# Design review: a minibinder for an archaeal nucleotidyl transferase domain protein

The starting design was a 67-residue minibinder with no well-defined predicted position on its target, an archaeal polymerase nucleotidyl transferase domain-containing protein. All structures and outcomes here were computed from models of the interface, and none was measured.

Target sequence, possibly a single domain of the protein: MDRTLDYPGLRILNIFFQDPYREVHLRQAAAQAQVSPSTAKRFLDEYTRLGLLTETQKANLHLFKANLDKASFRLWKTSLFLLKNENHLRHLASLYPDSSLTLYGSCATGTDAPGSDLDLLLITRLDQDPSPRQLDELSKKTQRTAQLLKYTPEEWEKKASEDKPFYERVIIDGIAISGPLPVVVN

Starting binder: GHQREIHVFPLAPDENGEPGFIALVLDVDQDTGDARLEALRQVESRKELRELIARYPDAEVIGPYPQ

The predicted pose of the binder on its target:
Amino acid sequence: MDRTLDYPGLRILNIFFQDPYREVHLRQAAAQAQVSPSTAKRFLDEYTRLGLLTETQKANLHLFKANLDKASFRLWKTSLFLLKNENHLRHLASLYPDSSLTLYGSCATGTDAPGSDLDLLLITRLDQDPSPRQLDELSKKTQRTAQLLKYTPEEWEKKASEDKPFYERVIIDGIAISGPLPVVVN
Amino acid sequence: GHQREIHVFPLAPDENGEPGFIALVLDVDQDTGDARLEALRQVESRKELRELIARYPDAEVIGPYPQ
Repeated sequence: MDRTLDYPGLRILNIFFQDPYREVHLRQAAAQAQVSPSTAKRFLDEYTRLGLLTETQKANLHLFKANLDKASFRLWKTSLFLLKNENHLRHLASLYPDSSLTLYGSCATGTDAPGSDLDLLLITRLDQDPSPRQLDELSKKTQRTAQLLKYTPEEWEKKASEDKPFYERVIIDGIAISGPLPVVVN
Repeated sequence: GHQREIHVFPLAPDENGEPGFIALVLDVDQDTGDARLEALRQVESRKELRELIARYPDAEVIGPYPQ
């Protein structure tokens, strides 16, 4: 989205979307976002006032960090990720009619960091796996390493019964990209 | 109880200089602070933003976030 991507406030906030575990001082933020220190301070202070960031002091430095406890931070991060990437995910899903594709894991909860995978669950009756090229292209477009699990509905029902914590993670935290969330009804 | 919040994030102006926005409509449990996403909207003007906000008359509006 051309309209979402190139203004100074978003460049500051994206520092923390890209790595929500990073502590960043004013000069680092200003340099990374290519703005003056006074402009960076204005954004950092306002995002802290809004609860999207927290500020701590170590020695004489004020450090800013993402506030992962704030739902609005996580939901903004996930929403902007989907705004940029959902079409690529739906393209993959289009190869599998009458199937479901679910995003789960840290990208779905807005807690992903550098090195996190793009976790995908495909429930389908089709035997054909996505080709390595299709997954590689998806990984390049999303800037995450696609990790796809594929099951038939019957295999998923068995997996869900055998690994209930994983099932709950998918159902509670997952985002349906195409088709329904893969709820197992007994 | 629950409080609806609308968080407004500005978008870069379009080719005509018209401002745009992304809005998150959250349902916040005031007792726990937990939140559920009720709606995600991209609107293309201040008029559309006002119309979105009017759909949720009980909502607290937060933002627009700084540009």

Each variant was built on and compared with the baseline, the best design up to that point. Mutations always refer to the binder.

## 1. F9W

I'd call F9W, in the first strand, about neutral for predicted binding. Neither phenylalanine nor the larger tryptophan gave a reliable placement on the target, so there were no contacts to compare. The starting design remained the baseline.

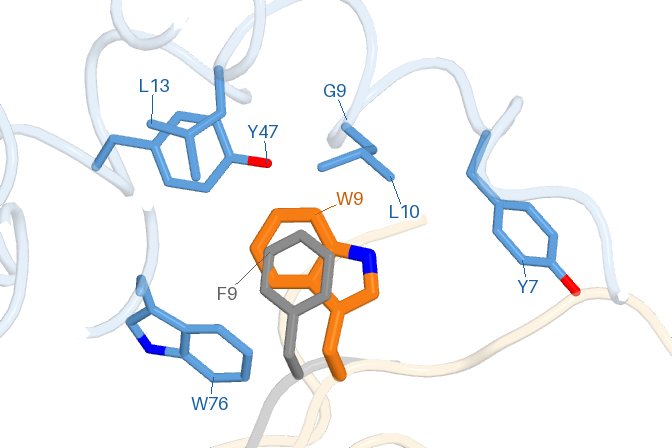
F9W near target Y7, L10, Y47 and W76, with the old side chain gray, the new one orange and target residues blue. The close-ups each come from a single predicted structure, whose polar contacts are dashed; the text counts only contacts that most of the models share.

## 2. F9Q

According to the prediction, F9Q made the binder better at holding the target. A defined pose appeared, with Q9 lying against target L10 and W76 and hydrogen-bonding to target Y47. Glutamine is slimmer and more flexible than the aromatics, and probably suited a spot that offered both nonpolar surface and a hydroxyl for its amide. F9Q was carried forward.

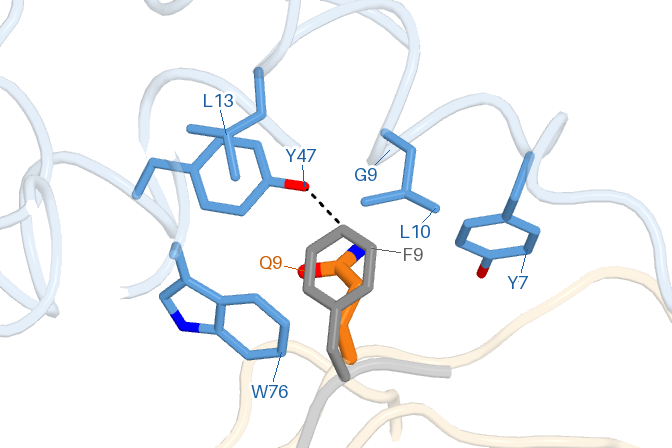
F9Q with target Y7, L10, Y47 and W76.

## 3. I22L and A35R

Together, I22L and A35R sharply reduced predicted engagement of the target, and the pose became uncertain. In the baseline, I22 on the second strand had rested on target W76 and L83, while A35 on the third only grazed target A71 and L75.

Leucine gave up the β-branching that favors strands, and arginine brought a long, charged side chain toward a nonpolar patch. Either could have been responsible, and both were dropped.

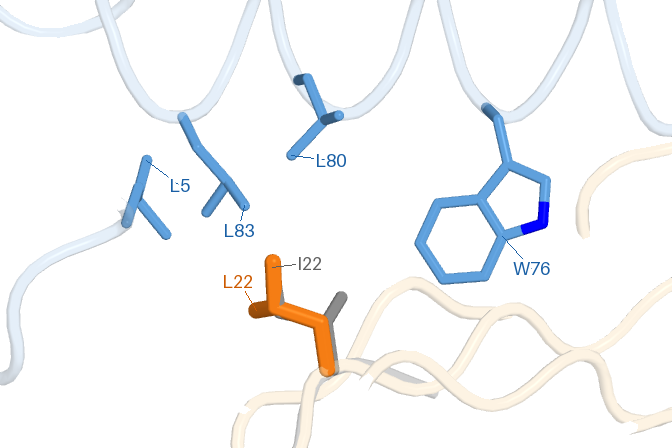
I22L near target L5, W76, L80 and L83, with the variant laid onto the earlier design's pose.

## 4. H7M

H7M, in the first strand, greatly weakened modelled binding. H7 had lain against target W76, and with methionine the binder no longer docked convincingly. A flat, polar ring may suit the indole of W76 better than a flexible chain does. H7 stayed.

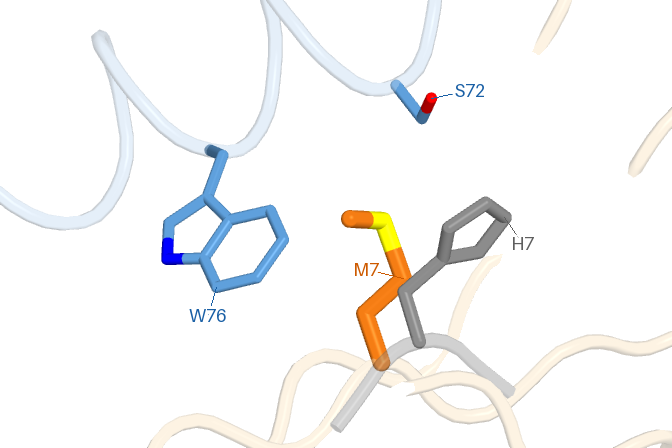
H7M beside target S72 and W76.

## 5. L24F

With L24F, predicted binding went down steeply. L24, on the second strand, had nestled against L75, W76 and S79 of a target helix, whereas the variant had no dependable pose. Phenylalanine is also hydrophobic, so the likely problem was shape, with too little room for a rigid ring. The baseline was unchanged.

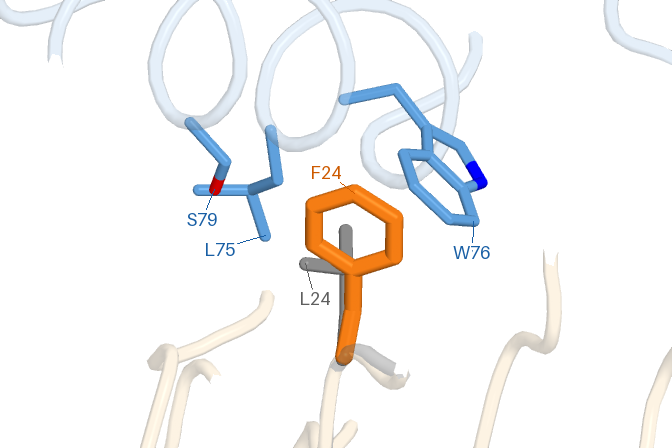
L24F near target L75, W76 and S79, with the variant superimposed on the earlier design's pose.

## 6. L37W and E44R

I'd call the pairing of L37W and E44R a loser for predicted binding. On the third strand, L37 had only brushed target L75 and S79, and W37 gained a hydrogen bond to S79. However, the loop residue E44 had formed a salt bridge with target R3, and R44 made no lasting contact. Binder I22 also lost touch with target L83.

Reversing the charge beside an arginine was a plausible cause, though the two mutations were not separated. Neither was kept.

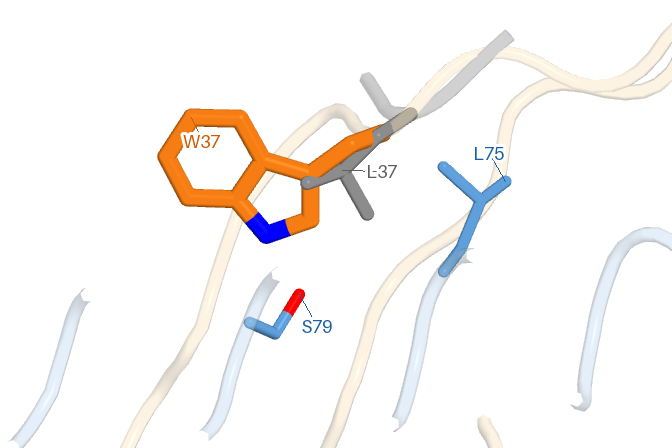
L37W beside target L75 and S79.

## 7. D14E

According to the prediction, D14E left the binder worse at holding the target. D14, in the loop after the first strand, had made marginal contact with target R3, and E14 found no consistent partner. The charge was the same, so the extra methylene may have put the carboxylate out of position, but so faint a contact explained little. D14 was retained.

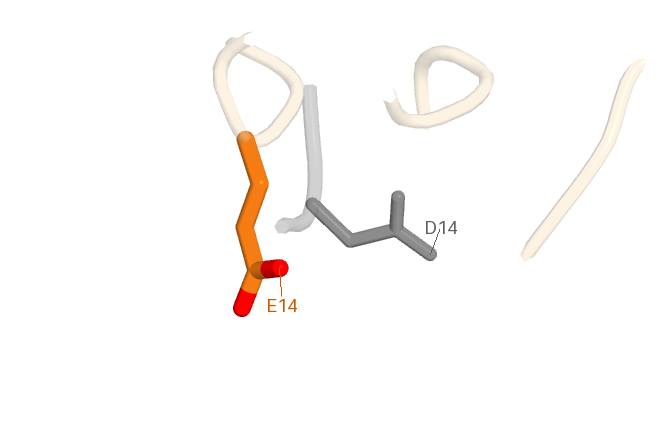
D14E, with the old binder laid onto the new pose and no target residue close enough to draw.

## 8. P10W

P10W, in the first strand, greatly improved predicted engagement. Both proline and tryptophan lay against target Y7. Elsewhere, binder Y65 gained contact with target E46, while binder P64 lost contact with target Y47.

Since the partner at position 10 was unchanged, the contacts alone did not account for the size of the gain. The indole may have covered more of Y7, and removing proline restored a backbone NH that could have steadied the strand. P10W joined F9Q in the baseline.

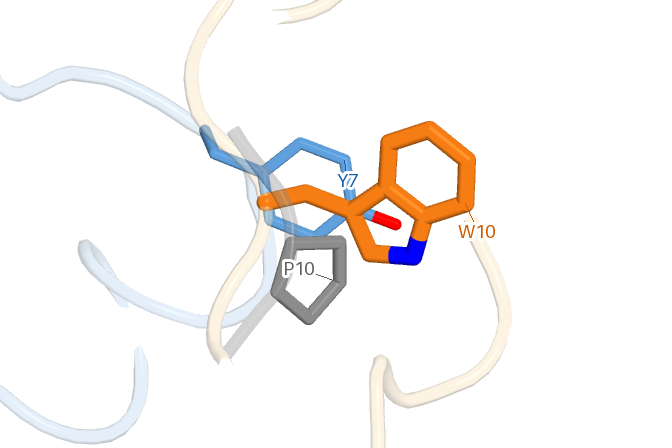
P10W next to target Y7.

## 9. L26F

L26F, in the second strand, weakened modelled binding by a wide margin. L26 had sat against target S72 and L75, and phenylalanine left the binder without a settled position. As at position 24, a ring probably fitted poorly where leucine met the helix. L26 stayed.

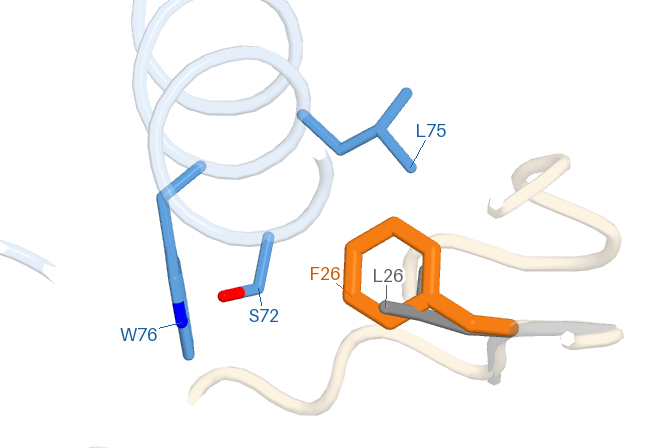
L26F near target S72, L75 and W76, with the variant placed on the earlier design's pose.

## 10. H7F and L24Y

When H7F and L24Y were made together, predicted binding fell sharply. H7 had contacted target W76, and L24 both target L75 and W76, but the variant could not be placed reliably.

Both positions had already proved sensitive alone. L24Y repeated the aromatic bulk of L24F, so this variant could not show whether phenylalanine was acceptable at position 7. Both mutations were discarded.

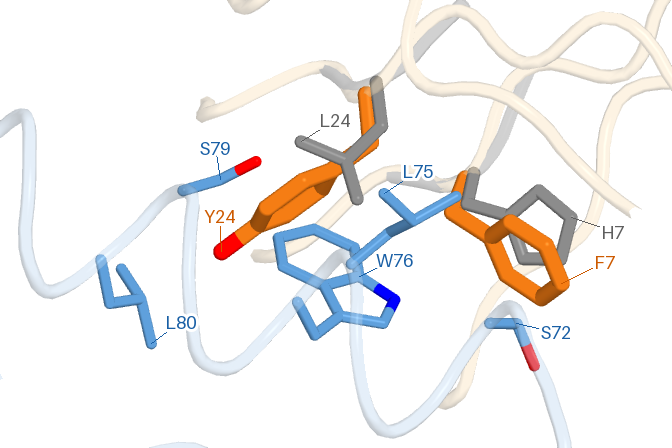
L24Y and H7F near target S72, L75, W76 and S79, with the variant laid onto the earlier design's pose.

## 11. Q67V

I'd call Q67V, at the binder's C-terminus, a setback for predicted binding. Valine kept the contact that glutamine had made with target Y7 and added a backbone hydrogen bond to target R42. The contacts therefore did not explain the decline, although a polar side chain may be more comfortable at a chain end. Q67 was kept.

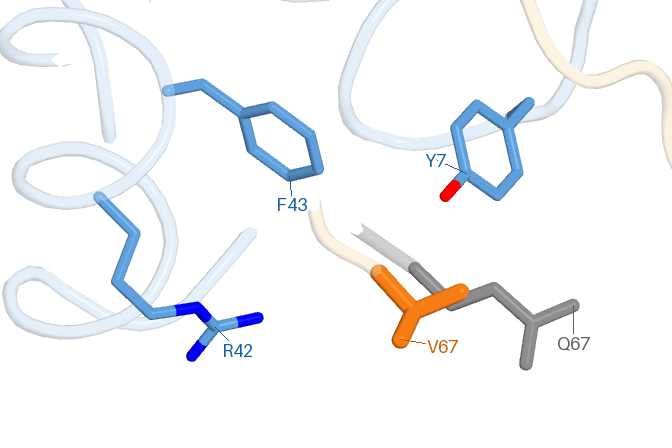
Q67V with target Y7, R42 and F43.

## 12. A12M and I22V

According to the prediction, A12M and I22V together made the binder better at holding the target. In the loop, A12 had made a backbone hydrogen bond to target R3 and a backbone-to-backbone one with target D6. M12 preserved both and added packing against target D6 and Y7. On the second strand, V22 kept target W76 and L83, and exchanged target L5 for L80.

Binder P19 gained a backbone hydrogen bond to target R3, and binder Q42 bonded to that residue's backbone. Binder P64 returned to target Y47, while binder Y65 left target E46.

Methionine may have covered more of the target's N-terminal loop while the smaller, still β-branched valine eased the fit against the helix. Neither could be credited alone, and both were carried forward.

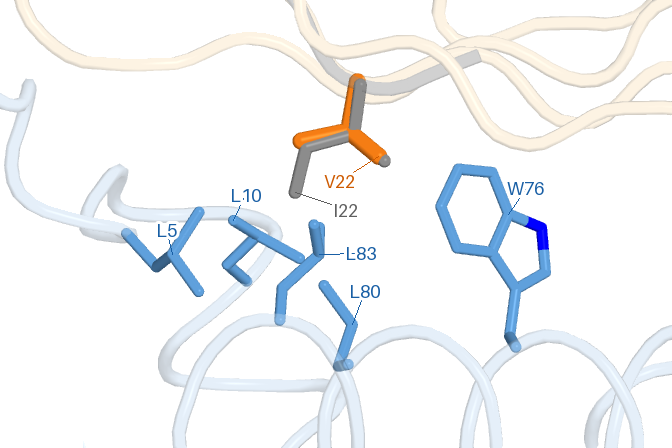
I22V among target L5, L10, W76, L80 and L83.

## 13. Q9Y

Q9Y severely reduced predicted engagement. Q9 had touched target L10 and W76 and hydrogen-bonded to target Y47, whereas tyrosine left the pose unresolved, as phenylalanine and tryptophan had. Tyrosine can also form hydrogen bonds, which suggested that glutamine's size and geometry mattered as well as its polarity. Q9 stayed.

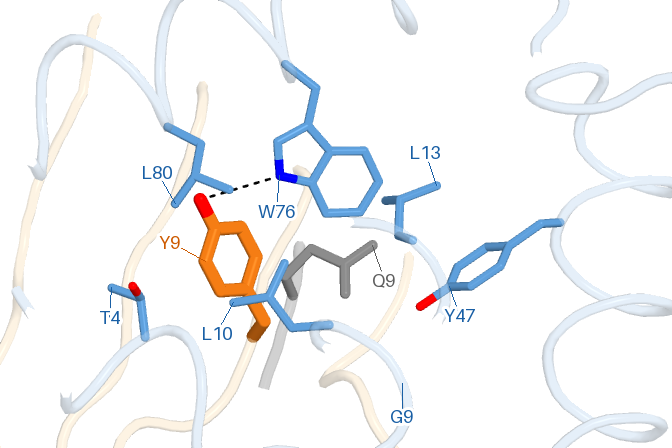
Q9Y with target L10, L13, Y47 and W76.

## 14. M12R

M12R greatly weakened modelled binding, even though arginine formed a salt bridge with target D6. It kept methionine's packing on D6 and backbone hydrogen bond to target R3, but lost the contact with target Y7 and the backbone-to-backbone bond with D6. Binder P19 also lost its bond to R3.

Alanine and methionine had both supported the backbone pairing with D6, so that alignment probably mattered more than an added charge pair. M12 was retained.

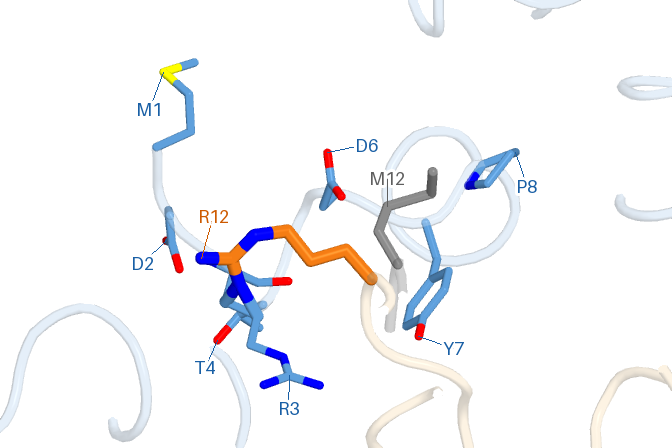
M12R beside target R3, D6 and Y7.

## 15. L37T

With L37T, predicted binding dropped a long way, and no trustworthy pose remained. L37 had only skimmed target L75 and S79, so its direct contacts hardly explained the loss. The earlier variant with tryptophan here had at least stayed docked, hinting that nonpolar bulk supported the binder's own structure or the rim of the interface. L37 stayed.

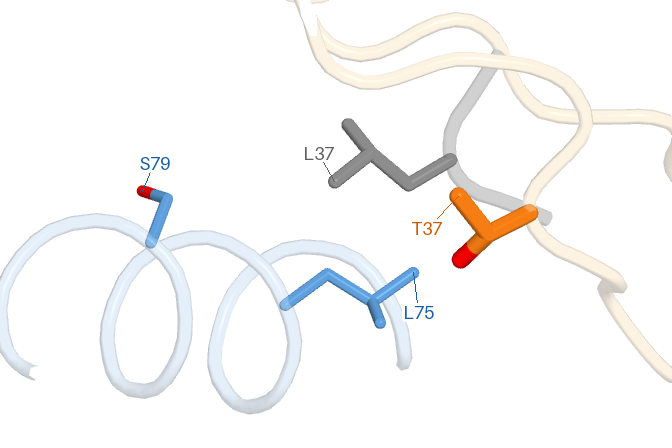
L37T near target L75 and S79.

## The best design

The best design carried F9Q, P10W, A12M and I22V. It had a confidently modelled interface and was predicted to bind far better than the start.

Final binder: GHQREIHVQWLMPDENGEPGFVALVLDVDQDTGDARLEALRQVESRKELRELIARYPDAEVIGPYPQ

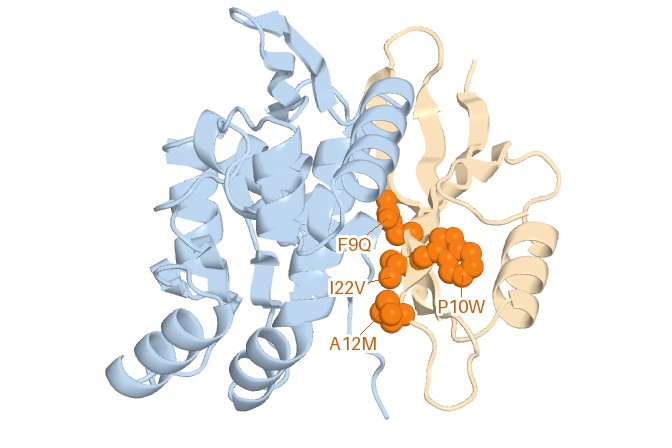
The final complex, with the target pale blue, the binder pale orange and side chains that differ from the start as orange spheres.

## What this target wants

On the target's helical face, the predictions favored moderately sized aliphatic side chains. Binder V22, L24, L26 and L40 together covered target S72, L75, W76, S79, L80 and L83. Target W76 also received binder H7 and Q9, with the glutamine reaching target L10 and Y47. Binder P64 rested on Y47 too.

Along the target's N-terminal loop, they favored nonpolar cover combined with backbone hydrogen bonds. Binder W10 and M12 lay on target Y7, M12 paired with the backbone of target D6, and binder L11 contacted target R3 and L5. Target R3 was the polar hub, forming salt bridges with binder D14 and E44 and hydrogen bonds with binder M12, E18, P19, Q42 and E44.

The predictions argued against aromatics at binder positions 9, 24 and 26, and against methionine at 7, arginine at 12, glutamate at 14, threonine at 37 and valine at 67. Leucine at 22, arginine at 35 or 44, tryptophan at 37 and phenylalanine at 7 were only tried in pairs and remained suspects. Overall, the models favored preserving the snug fit on the helix and the backbone pairing with the loop over adding an isolated hydrogen bond or salt bridge.